# Lecture Notes: Side Chains at the Interface of a Three-Helix Minibinder

The target is an AAA domain-containing protein from *Nitrosomonas communis*; the sequence shown may be one domain of it.

Target sequence: MKRLILVVGRSGQGKSYLARFLSFGHSFAALSVDEVYLDFVRTHCPMLYFDALNLYISPHYHAILKNRDHSMTHLGRDFVHEWLRYLATKILGLISLHDNVVVEGCLLDHCANEFQSAMASFGQVFVVSVVKQRYFLNDHELSMESVATLGLGMQEGV

Starting binder sequence: SKIKEAIKVIEELDSKSEKDQKELLKAYIRIAMGLDDEDDDIDFDEDEDPTELLFKFIRVLGR

Predicted starting complex, target first:
């Protein structure tokens, strides 16, 4: 059974730290959504590449982050649809190769539930929110170790 | 595998218009559900965009 952990939350809240803990400590394959976005822009929208190298000033990145009307981008709705297809492809590719996958990024914030619903047929999918280095599943706070054991059926006596 | 089938379909969409993407995804959803030409069709919401249809396809394909 495959496990996919989607780590959401605002920039600087501790998402990448959790992903590194899972990767180095528990053999998760890790994917940074910001890195996927840079790859997407470089390959599919190269005219935006210099803007994308500084994510703080990229208007298309911020439009996605704020879940604004897709028609507002210079590329229109097609840019966001292409982005989400590209991201889906990268996540599916990792799931095909690894039993445990963690994907982290604030660009997931508005679409994590849709990814969870869509990919639940391939394995167990969890959406973990990160706020100020604290981790939450459905408003229930977890330690990093508890995140690592999601879906493993911890049946050992305590 | 079904995951690789999903990736192939997604890659096919990249060169198509929004209308063609929606039509292709609806066709793949029908195939994944085992419907044929004479079966009662799934009523797709006319408001569903290509991303919503893509997520539906992935969900149906993997069930």

Structures and outcomes alike are computed: a prediction model's view of the interface decided each result, and no assay was run.

## Helix 1 and the start of helix 3: target Arg85, Leu92 and His81

The first variant combined three swaps on binder helix 1: Ala6→His, Ile10→Val and Leu13→Ala. In the starting design, which served as the first reference, Ala6 made only slight contact with target Leu92, while Ile10 and Leu13 both lay against target Arg85. Predicted affinity decreased sharply, and the reference stayed as it was. The model gave no reliable placement for the variant, so its new contacts cannot be read. Two of the swaps trimmed hydrophobic side chains, which may have weakened the cover over Arg85, but the three effects cannot be separated.

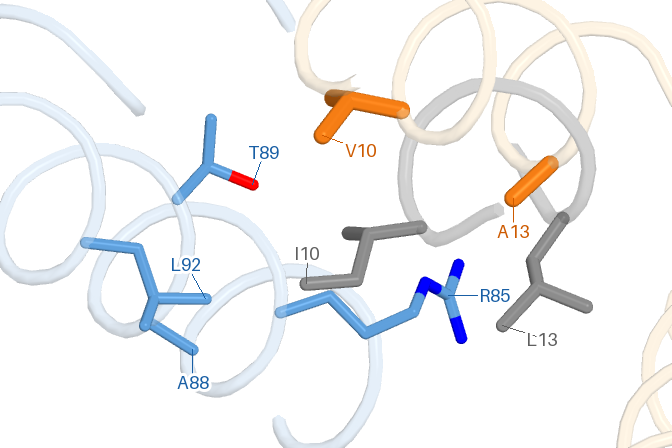
Close-up of Ile10→Val and Leu13→Ala laid onto the earlier design's pose, with old side chains gray, new ones orange and target residues Arg85, Ala88, Thr89 and Leu92 blue. Only one of the repeated predictions is pictured each time, with dashes for its possible hydrogen bonds; only those that persist from model to model count as bonds in the text.

The next variant carried a single swap, Pro50→Ile, at the start of binder helix 3. Pro50 rested against target His81. The predicted effect was neutral, and the reference kept its proline. Ile50 still touched His81, and binder Gln21 and Leu54 also reached that histidine, while Asp49 lost its contact with it and Thr51 lost target Leu84. Both proline and isoleucine offer a hydrophobic surface, which probably explains why one could stand in for the other.

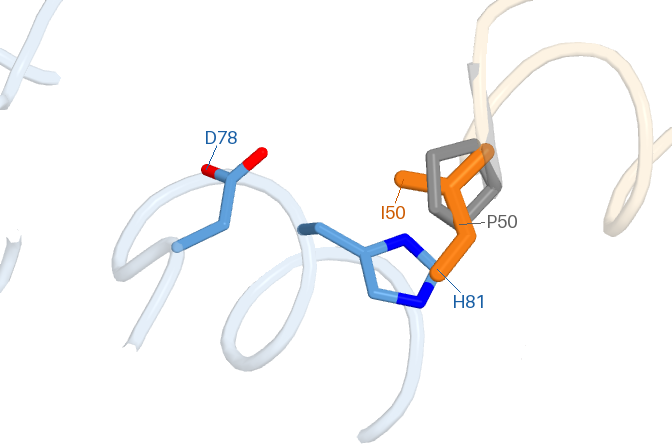
Close-up of Pro50→Ile, with target residues Asp78 and His81.

Three hydrophobic positions changed together in the following variant: Ile3→Leu and Ile10→Leu on helix 1, and Phe55→Leu on helix 3. Ile3 had sat among target Leu92, Ile95, Ser96 and Phe122; Ile10 had covered Arg85; Phe55 had filled a site lined by target Glu114, Phe115 and Ala118. The variant underperformed the reference in silico and was set aside. Its binding pose was too uncertain to show new contacts. Losing the aromatic ring at position 55 is one plausible cost, though the leucines at 3 and 10 may share the blame.

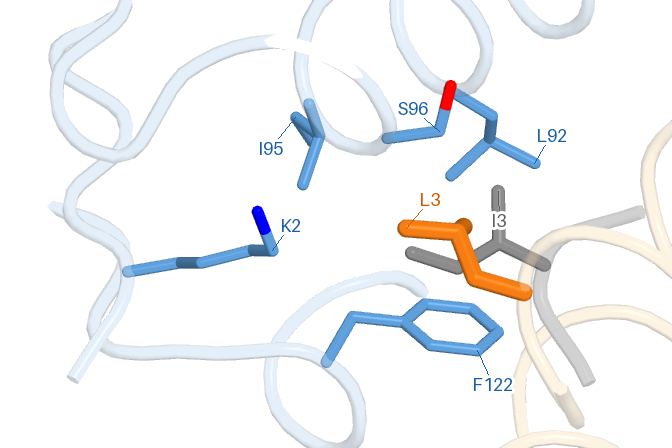
Close-up of Ile3→Leu, with target residues Lys2, Leu92, Ile95, Ser96 and Phe122.

Another variant joined Ala6→Pro and Ile10→Val on helix 1 with Leu54→Gln on helix 3. Ala6 grazed target Leu92, and both Ile10 and Leu54 packed against target Arg85. The predicted effect was strongly negative, so none of these swaps was kept. No dependable pose emerged. Gln54 replaced a hydrophobic side chain with a polar one, and proline is a poor fit inside a helix; either could have contributed, and the test does not say which mattered more.

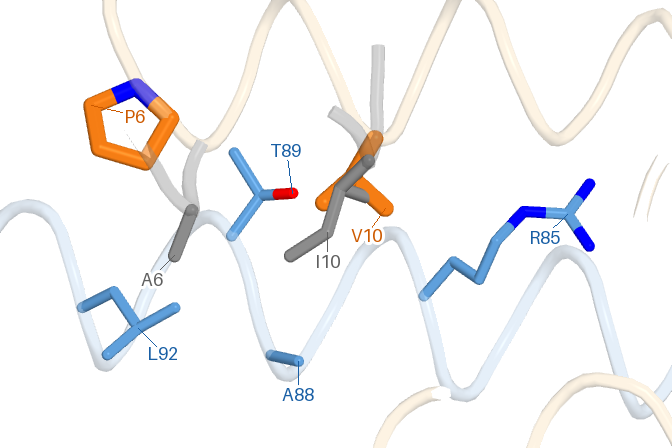
Close-up of Ala6→Pro and Ile10→Val laid onto the earlier design's pose, with target residues Arg85, Ala88, Thr89 and Leu92.

## Across the helices: from target His81 to Ala118

Four swaps came next: Asp49→Gly in the loop before helix 3, then Leu54→Phe, Phe55→Leu and Arg59→Gln along that helix. Their original partners on the target were His81 for Asp49, Arg85 for Leu54, the Glu114–Phe115–Ala118 site for Phe55, and Ala118 for Arg59. The variant fell far behind the reference in silico and was dropped. With no well-defined complex, the fate of each contact is unknown. The size and shape of two neighboring hydrophobic residues had been altered at once, which may have disturbed the packing, but no single swap can be held responsible.

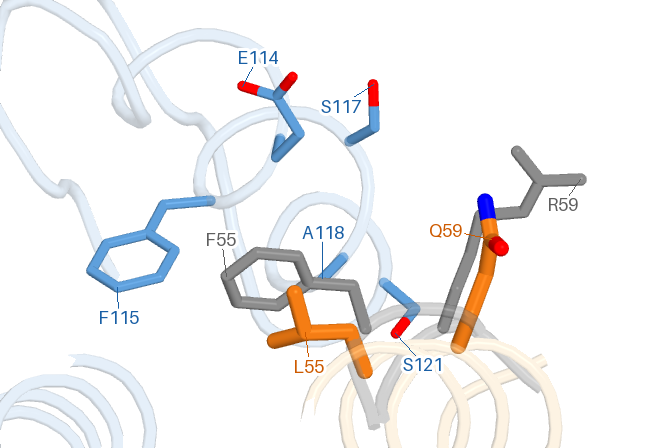
Close-up of Phe55→Leu and Arg59→Gln, with target residues Glu114, Phe115, Ser117, Ala118 and Ser121.

Leu13→Ile was then tried alone on helix 1, where Leu13 lay against target Arg85. Predicted affinity was essentially unchanged, and leucine remained in the reference. Ile13 kept the contact with Arg85. The two side chains are equally greasy and similar in size, which likely accounts for the even result.

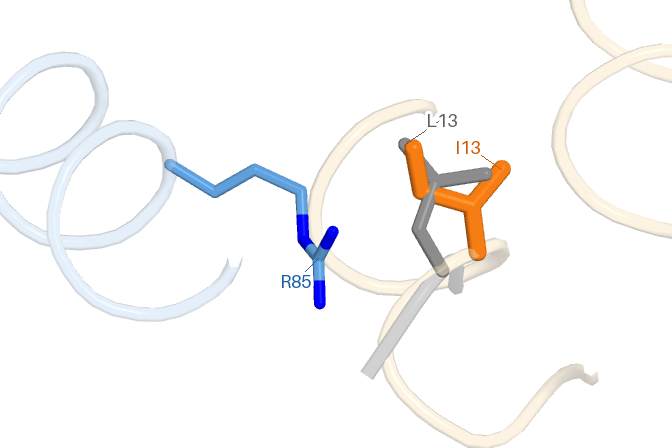
Close-up of Leu13→Ile, with target residue Arg85.

The next variant held Ile3→Val, Ala6→Arg and Thr51→Val. Ile3 packed among target Leu92, Ile95, Ser96 and Phe122; Ala6 sat at the margin of Leu92; and Thr51, on helix 3, hydrogen-bonded to target His81 and touched Leu84. Predicted affinity dropped by a large amount, leaving the reference in place. The modelled complex was not certain enough to list contacts. A plausible reason is that Arg6 placed a large, charged side chain near hydrophobic Leu92, but valine at 51 also removed a hydroxyl, and the two cannot be disentangled.

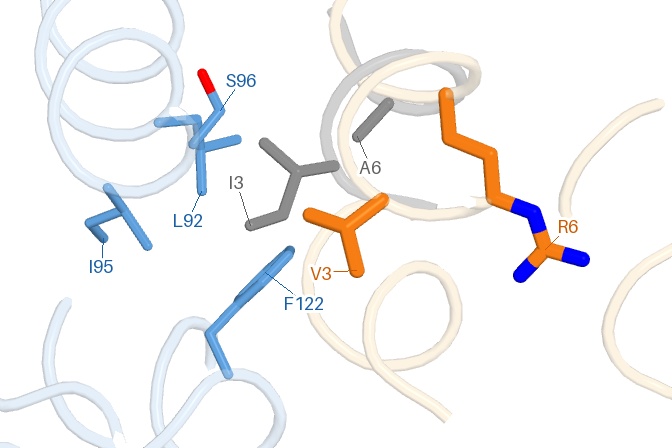
Close-up of Ile3→Val and Ala6→Arg, with target residues Leu92, Ile95, Ser96 and Phe122.

A wider set followed: Ile7→Thr and Asp14→Gln on helix 1, with Ile58→Tyr and Arg59→Ser on helix 3. Ile7 had packed on target Leu92, Asp14 had formed a salt bridge with target Arg85, Ile58 had covered target Ala118 and Phe122, and Arg59 had lain against Ala118. This variant greatly underperformed the reference and was not carried forward. The prediction did not settle on a pose. It gave up hydrophobic surface at 7 and a negative charge at 14, both likely losses, though their shares remain unknown.

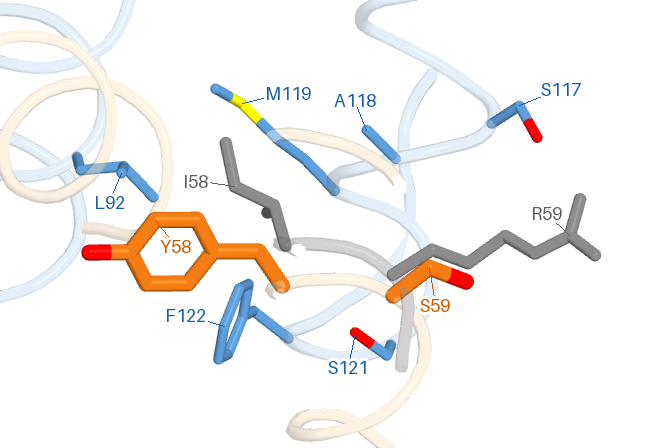
Close-up of Ile58→Tyr and Arg59→Ser laid onto the earlier design's pose, with target residues Leu92, Ser117, Ala118, Met119, Ser121 and Phe122.

## Between target Arg85 and the Glu114–Ala118 site

One of those swaps, Asp14→Gln, was also tested by itself. Asp14 made the salt bridge with target Arg85. The predicted effect was negative, a plain loss, and aspartate stayed in the reference. Where Gln14 would have pointed could not be established with confidence. Glutamine is polar but uncharged, so the likely cost was the loss of charge pairing with arginine.

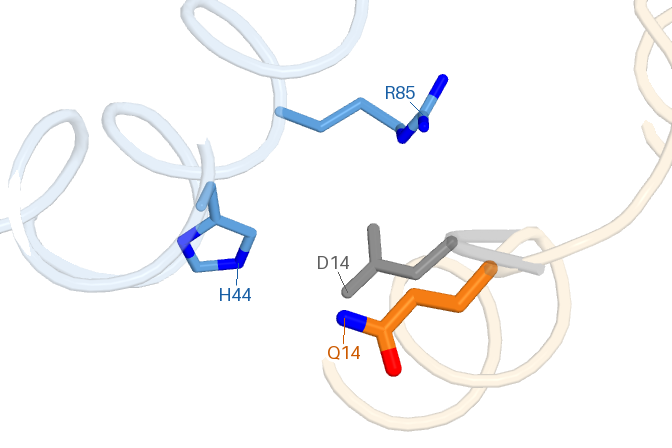
Close-up of Asp14→Gln, with target residues His44 and Arg85.

Phe55→Tyr, also a lone swap, concerned the helix 3 residue that packed on target Glu114, Phe115 and Ala118. The variant performed on par with the reference, which kept phenylalanine. Tyr55 retained all three contacts. The aromatic ring was preserved, and the added hydroxyl seems to have been tolerated.

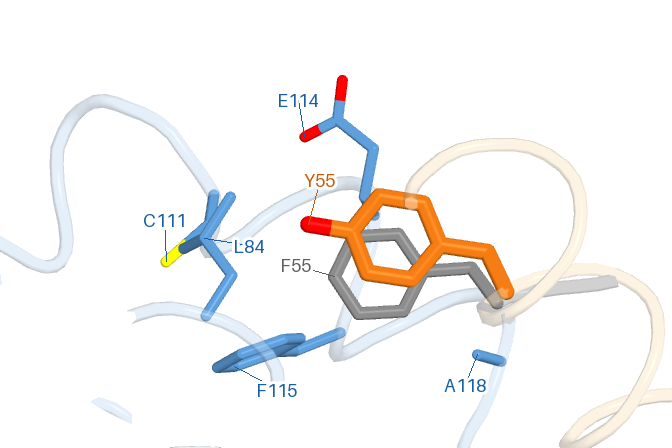
Close-up of Phe55→Tyr, with target residues Leu84, Cys111, Glu114, Phe115 and Ala118.

Gln21→Asp on helix 2 was combined with Pro50→Leu and Arg59→Leu on helix 3. Gln21 hydrogen-bonded to target Arg85, Pro50 rested on target His81, and Arg59 packed on target Ala118. Predicted affinity decreased markedly, and the reference did not change. No firm set of new contacts could be drawn from the model. The contacts leave the cause open: three separate sites were altered, and none was isolated.

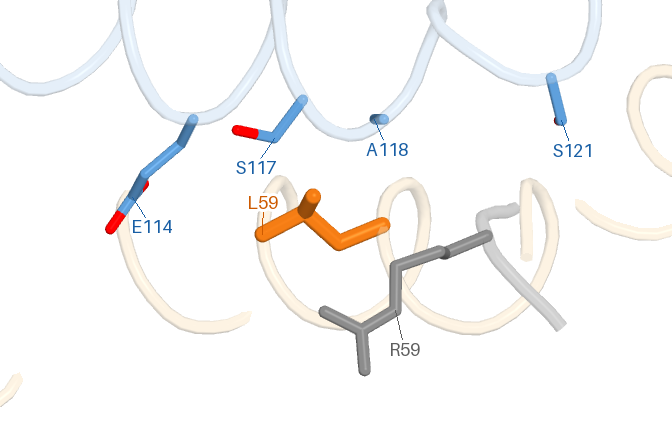
Close-up of Arg59→Leu, with target residues Glu114, Ser117, Ala118 and Ser121.

## Positions 51 and 59: target His81 and Ser117

The following variant brought together Glu11→Gln on helix 1 with Thr51→Ser and Arg59→Lys on helix 3. Glu11 had no steady partner on the target, Thr51 hydrogen-bonded to target His81 and touched Leu84, and Arg59 lay against Ala118. The variant outperformed the reference in silico, so all three swaps were carried forward. Ser51 kept the hydrogen bond to His81 but not the contact with Leu84, while Lys59 stayed on Ala118 and gained a hydrogen bond to target Ser117. That new bond may have helped, but the credit belongs to the three swaps jointly.

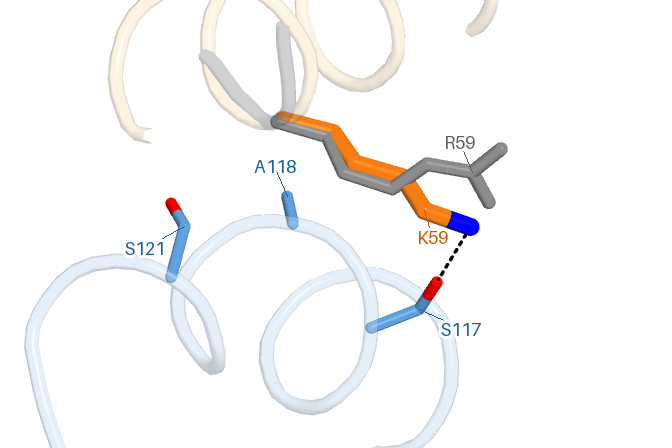
Close-up of Arg59→Lys, with target residues Ser117, Ala118 and Ser121.

From this new reference, a variant changed Ser51→Asp, Ile58→Leu and Lys59→Arg. Ser51 was bonded to target His81, Ile58 covered target Ala118 and Phe122, and Lys59 engaged Ser117 and Ala118. The predicted effect was strongly negative, and the reference held. The pose was left unresolved. Asp51 would have added a negative charge near a stretch of target that already contains Asp78 and Glu82, a possible source of repulsion, although Leu58 might equally have mattered.

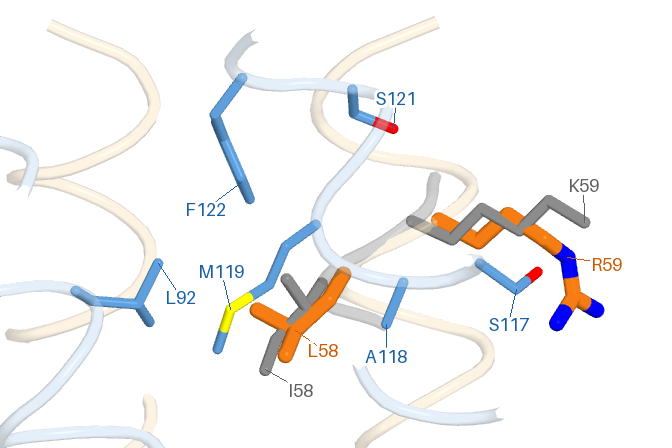
Close-up of Ile58→Leu and Lys59→Arg, with target residues Leu92, Ser117, Ala118, Met119, Ser121 and Phe122.

Lys59→Arg was then examined alone, with Lys59 bonded to target Ser117 and resting on Ala118. Predicted affinity showed no real change, and lysine was retained. Arg59 kept Ala118 but lost the hydrogen bond to Ser117. Both residues are long and positively charged, which probably matters more here than that one bond.

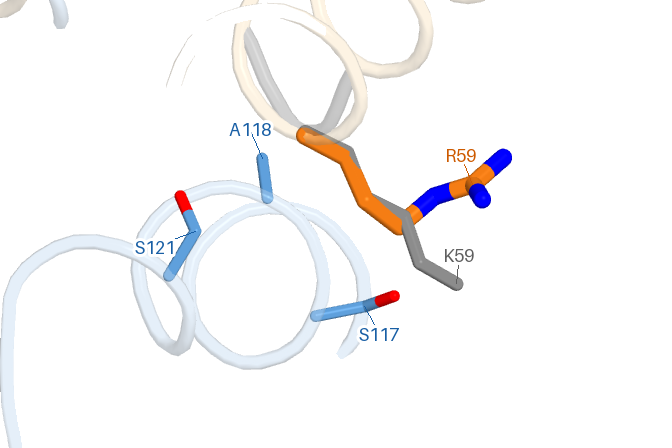
Close-up of Lys59→Arg, with target residues Ser117, Ala118 and Ser121.

## Helix 2, Pro50 and the far end of helix 3

Leu24→Lys altered helix 2 at a position with no steady contact to the target. Predicted affinity increased, and Lys24 joined the reference. The lysine made no steady target contact either, though Ile10 now also reached target Thr89. The contacts do not explain the gain directly; a charged side chain may simply suit a position away from the target better than a greasy one.

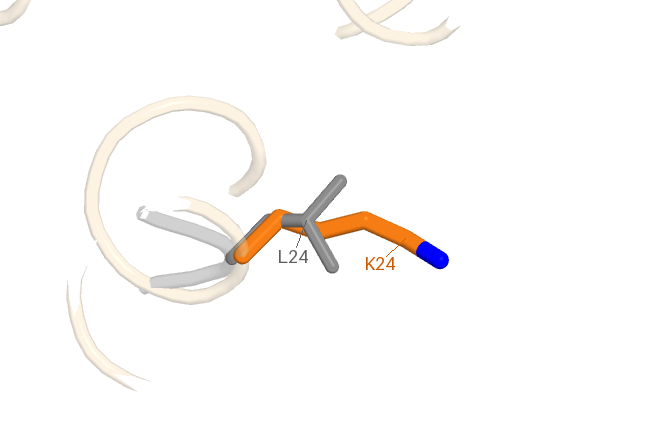
Close-up of Leu24→Lys, where no target residue is close enough to be drawn.

Another variant paired Ala27→Lys on helix 2 with Pro50→Ala and Arg63→Gln, the last at the chain's end. Ala27 had no steady target contact, Pro50 rested on target His81, and Arg63 only skimmed target Ser121. The variant underperformed the reference, and its swaps were left out. Ala50 still touched His81, Gln63 still skimmed Ser121, and binder Glu18 gained a hydrogen bond to and packing against His81. Those gains did not make up the deficit; alanine's smaller hydrophobic surface at 50 is a reasonable suspect, not a proven one.

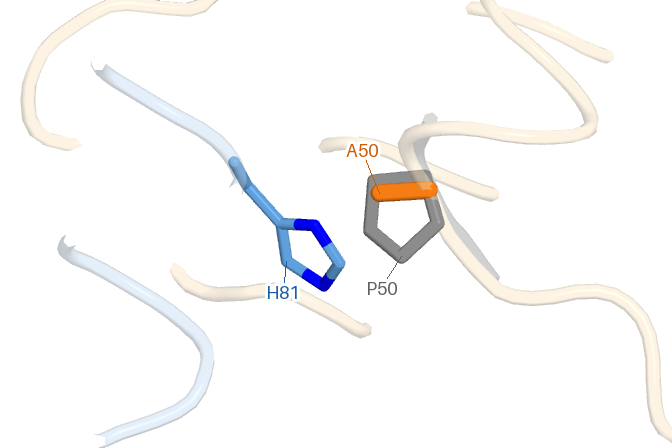
Close-up of Pro50→Ala, with target residue His81.

Four swaps followed together: Lys4→Gln, Tyr28→Asn, Ile42→Val and Arg63→Gln. The first three positions had no steady partner on the target, and Arg63 made only marginal contact with target Ser121. The predicted effect was positive, and the whole set entered the reference. None of the four gained a steady contact, so the interface offers no explanation, and the improvement can be credited only to the group.

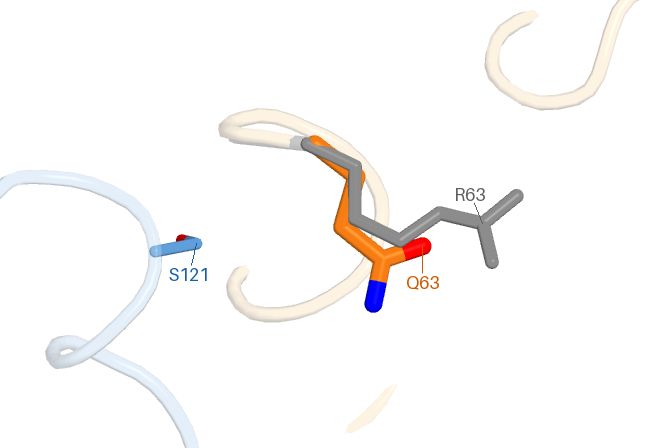
Close-up of Arg63→Gln, with target residue Ser121.

Pro50→Ala was next made as a single swap, again at the residue resting on target His81. Predicted affinity decreased. Proline therefore stayed in the reference. Ala50 kept its contact with His81 and Glu18 gained a hydrogen bond to the same histidine, but Leu61 lost its packing on target Phe122. Alanine's reduced bulk is the likely reason, since isoleucine, a larger residue, had been tolerated here.

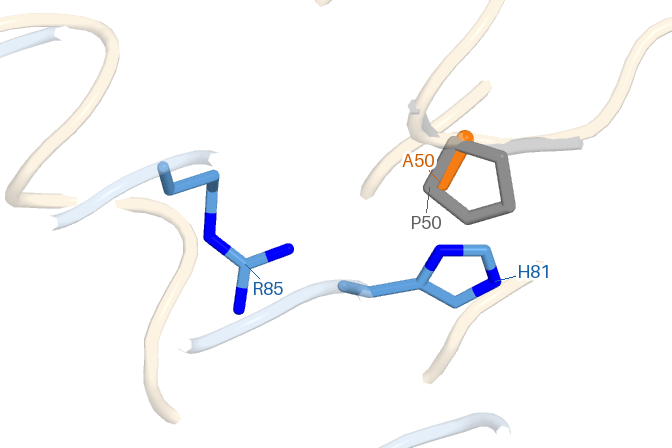
Close-up of Pro50→Ala, with target residues His81 and Arg85.

A further variant made four swaps: Leu13→Phe, Gln21→His, Phe55→Met and Leu61→Tyr. Leu13 packed on target Arg85, Gln21 hydrogen-bonded to that arginine, Phe55 occupied the Glu114–Phe115–Ala118 site, and Leu61 covered target Phe122. The variant trailed the reference by a wide margin in silico, and none of it was kept. The model could not place it with confidence. Replacing the ring at 55 with a flexible, non-aromatic chain may have hurt, but three other contacts were disturbed as well.

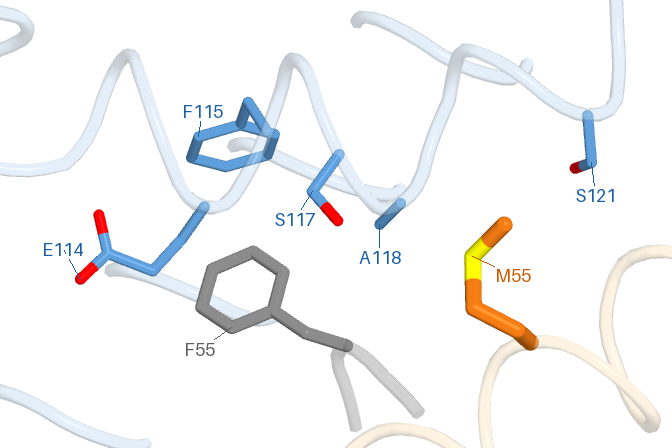
Close-up of Phe55→Met laid onto the earlier design's pose, with target residues Glu114, Phe115, Ser117, Ala118 and Ser121.

The best design overall was therefore the last reference, carrying Lys4→Gln, Glu11→Gln, Leu24→Lys, Tyr28→Asn, Ile42→Val, Thr51→Ser, Arg59→Lys and Arg63→Gln. It outperformed the starting design by a large margin in silico.

Final binder sequence: SKIQEAIKVIQELDSKSEKDQKEKLKANIRIAMGLDDEDDDVDFDEDEDPSELLFKFIKVLGQ

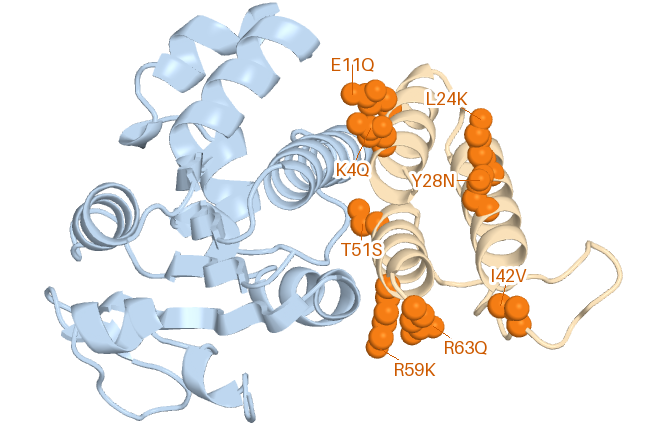
The whole final complex, with the target pale blue, the binder pale orange and the side chains that differ from the start shown as orange spheres.

## What this target wants from a binder

The predictions favor a hydrophobic stripe on helix 1. Ile3 and Ile7 cover target Leu92, while Ile10 and Leu13 lie over Arg85. Leucine and isoleucine proved interchangeable at 13. Changes at 3, 7 and 10 appeared only in losing groups, so keeping isoleucine there is the cautious choice, not a proven requirement.

Beside that stripe, Arg85 favors a negative charge: Asp14 is the clearest case, because its swap to glutamine lost ground alone. Gln21 adds a hydrogen bond to Arg85, but its replacements were never tested singly.

On helix 3, position 55 favors an aromatic side chain, with phenylalanine and tyrosine about equal; leucine and methionine occurred only in groups that did worse. Position 50 favors more hydrophobic bulk than alanine provides, and proline or isoleucine served against His81. A small hydroxyl residue at 51 keeps a hydrogen bond to His81, while valine and aspartate there are best treated with caution. At 59, a long, positively charged residue suits the Ser117–Ala118 region, and lysine and arginine performed alike. Leu54, Ile58 and Leu61 supply further hydrophobic cover over Arg85, Ala118 and Phe122, though their individual worth remains untested.

Finally, positions without steady target contacts still deserve attention. Lys24 improved the prediction by itself, and the group at 4, 28, 42 and 63 did so jointly. What the predictions advise against is removing the charge at 14, shrinking position 50 to alanine, or disturbing several contact residues at once.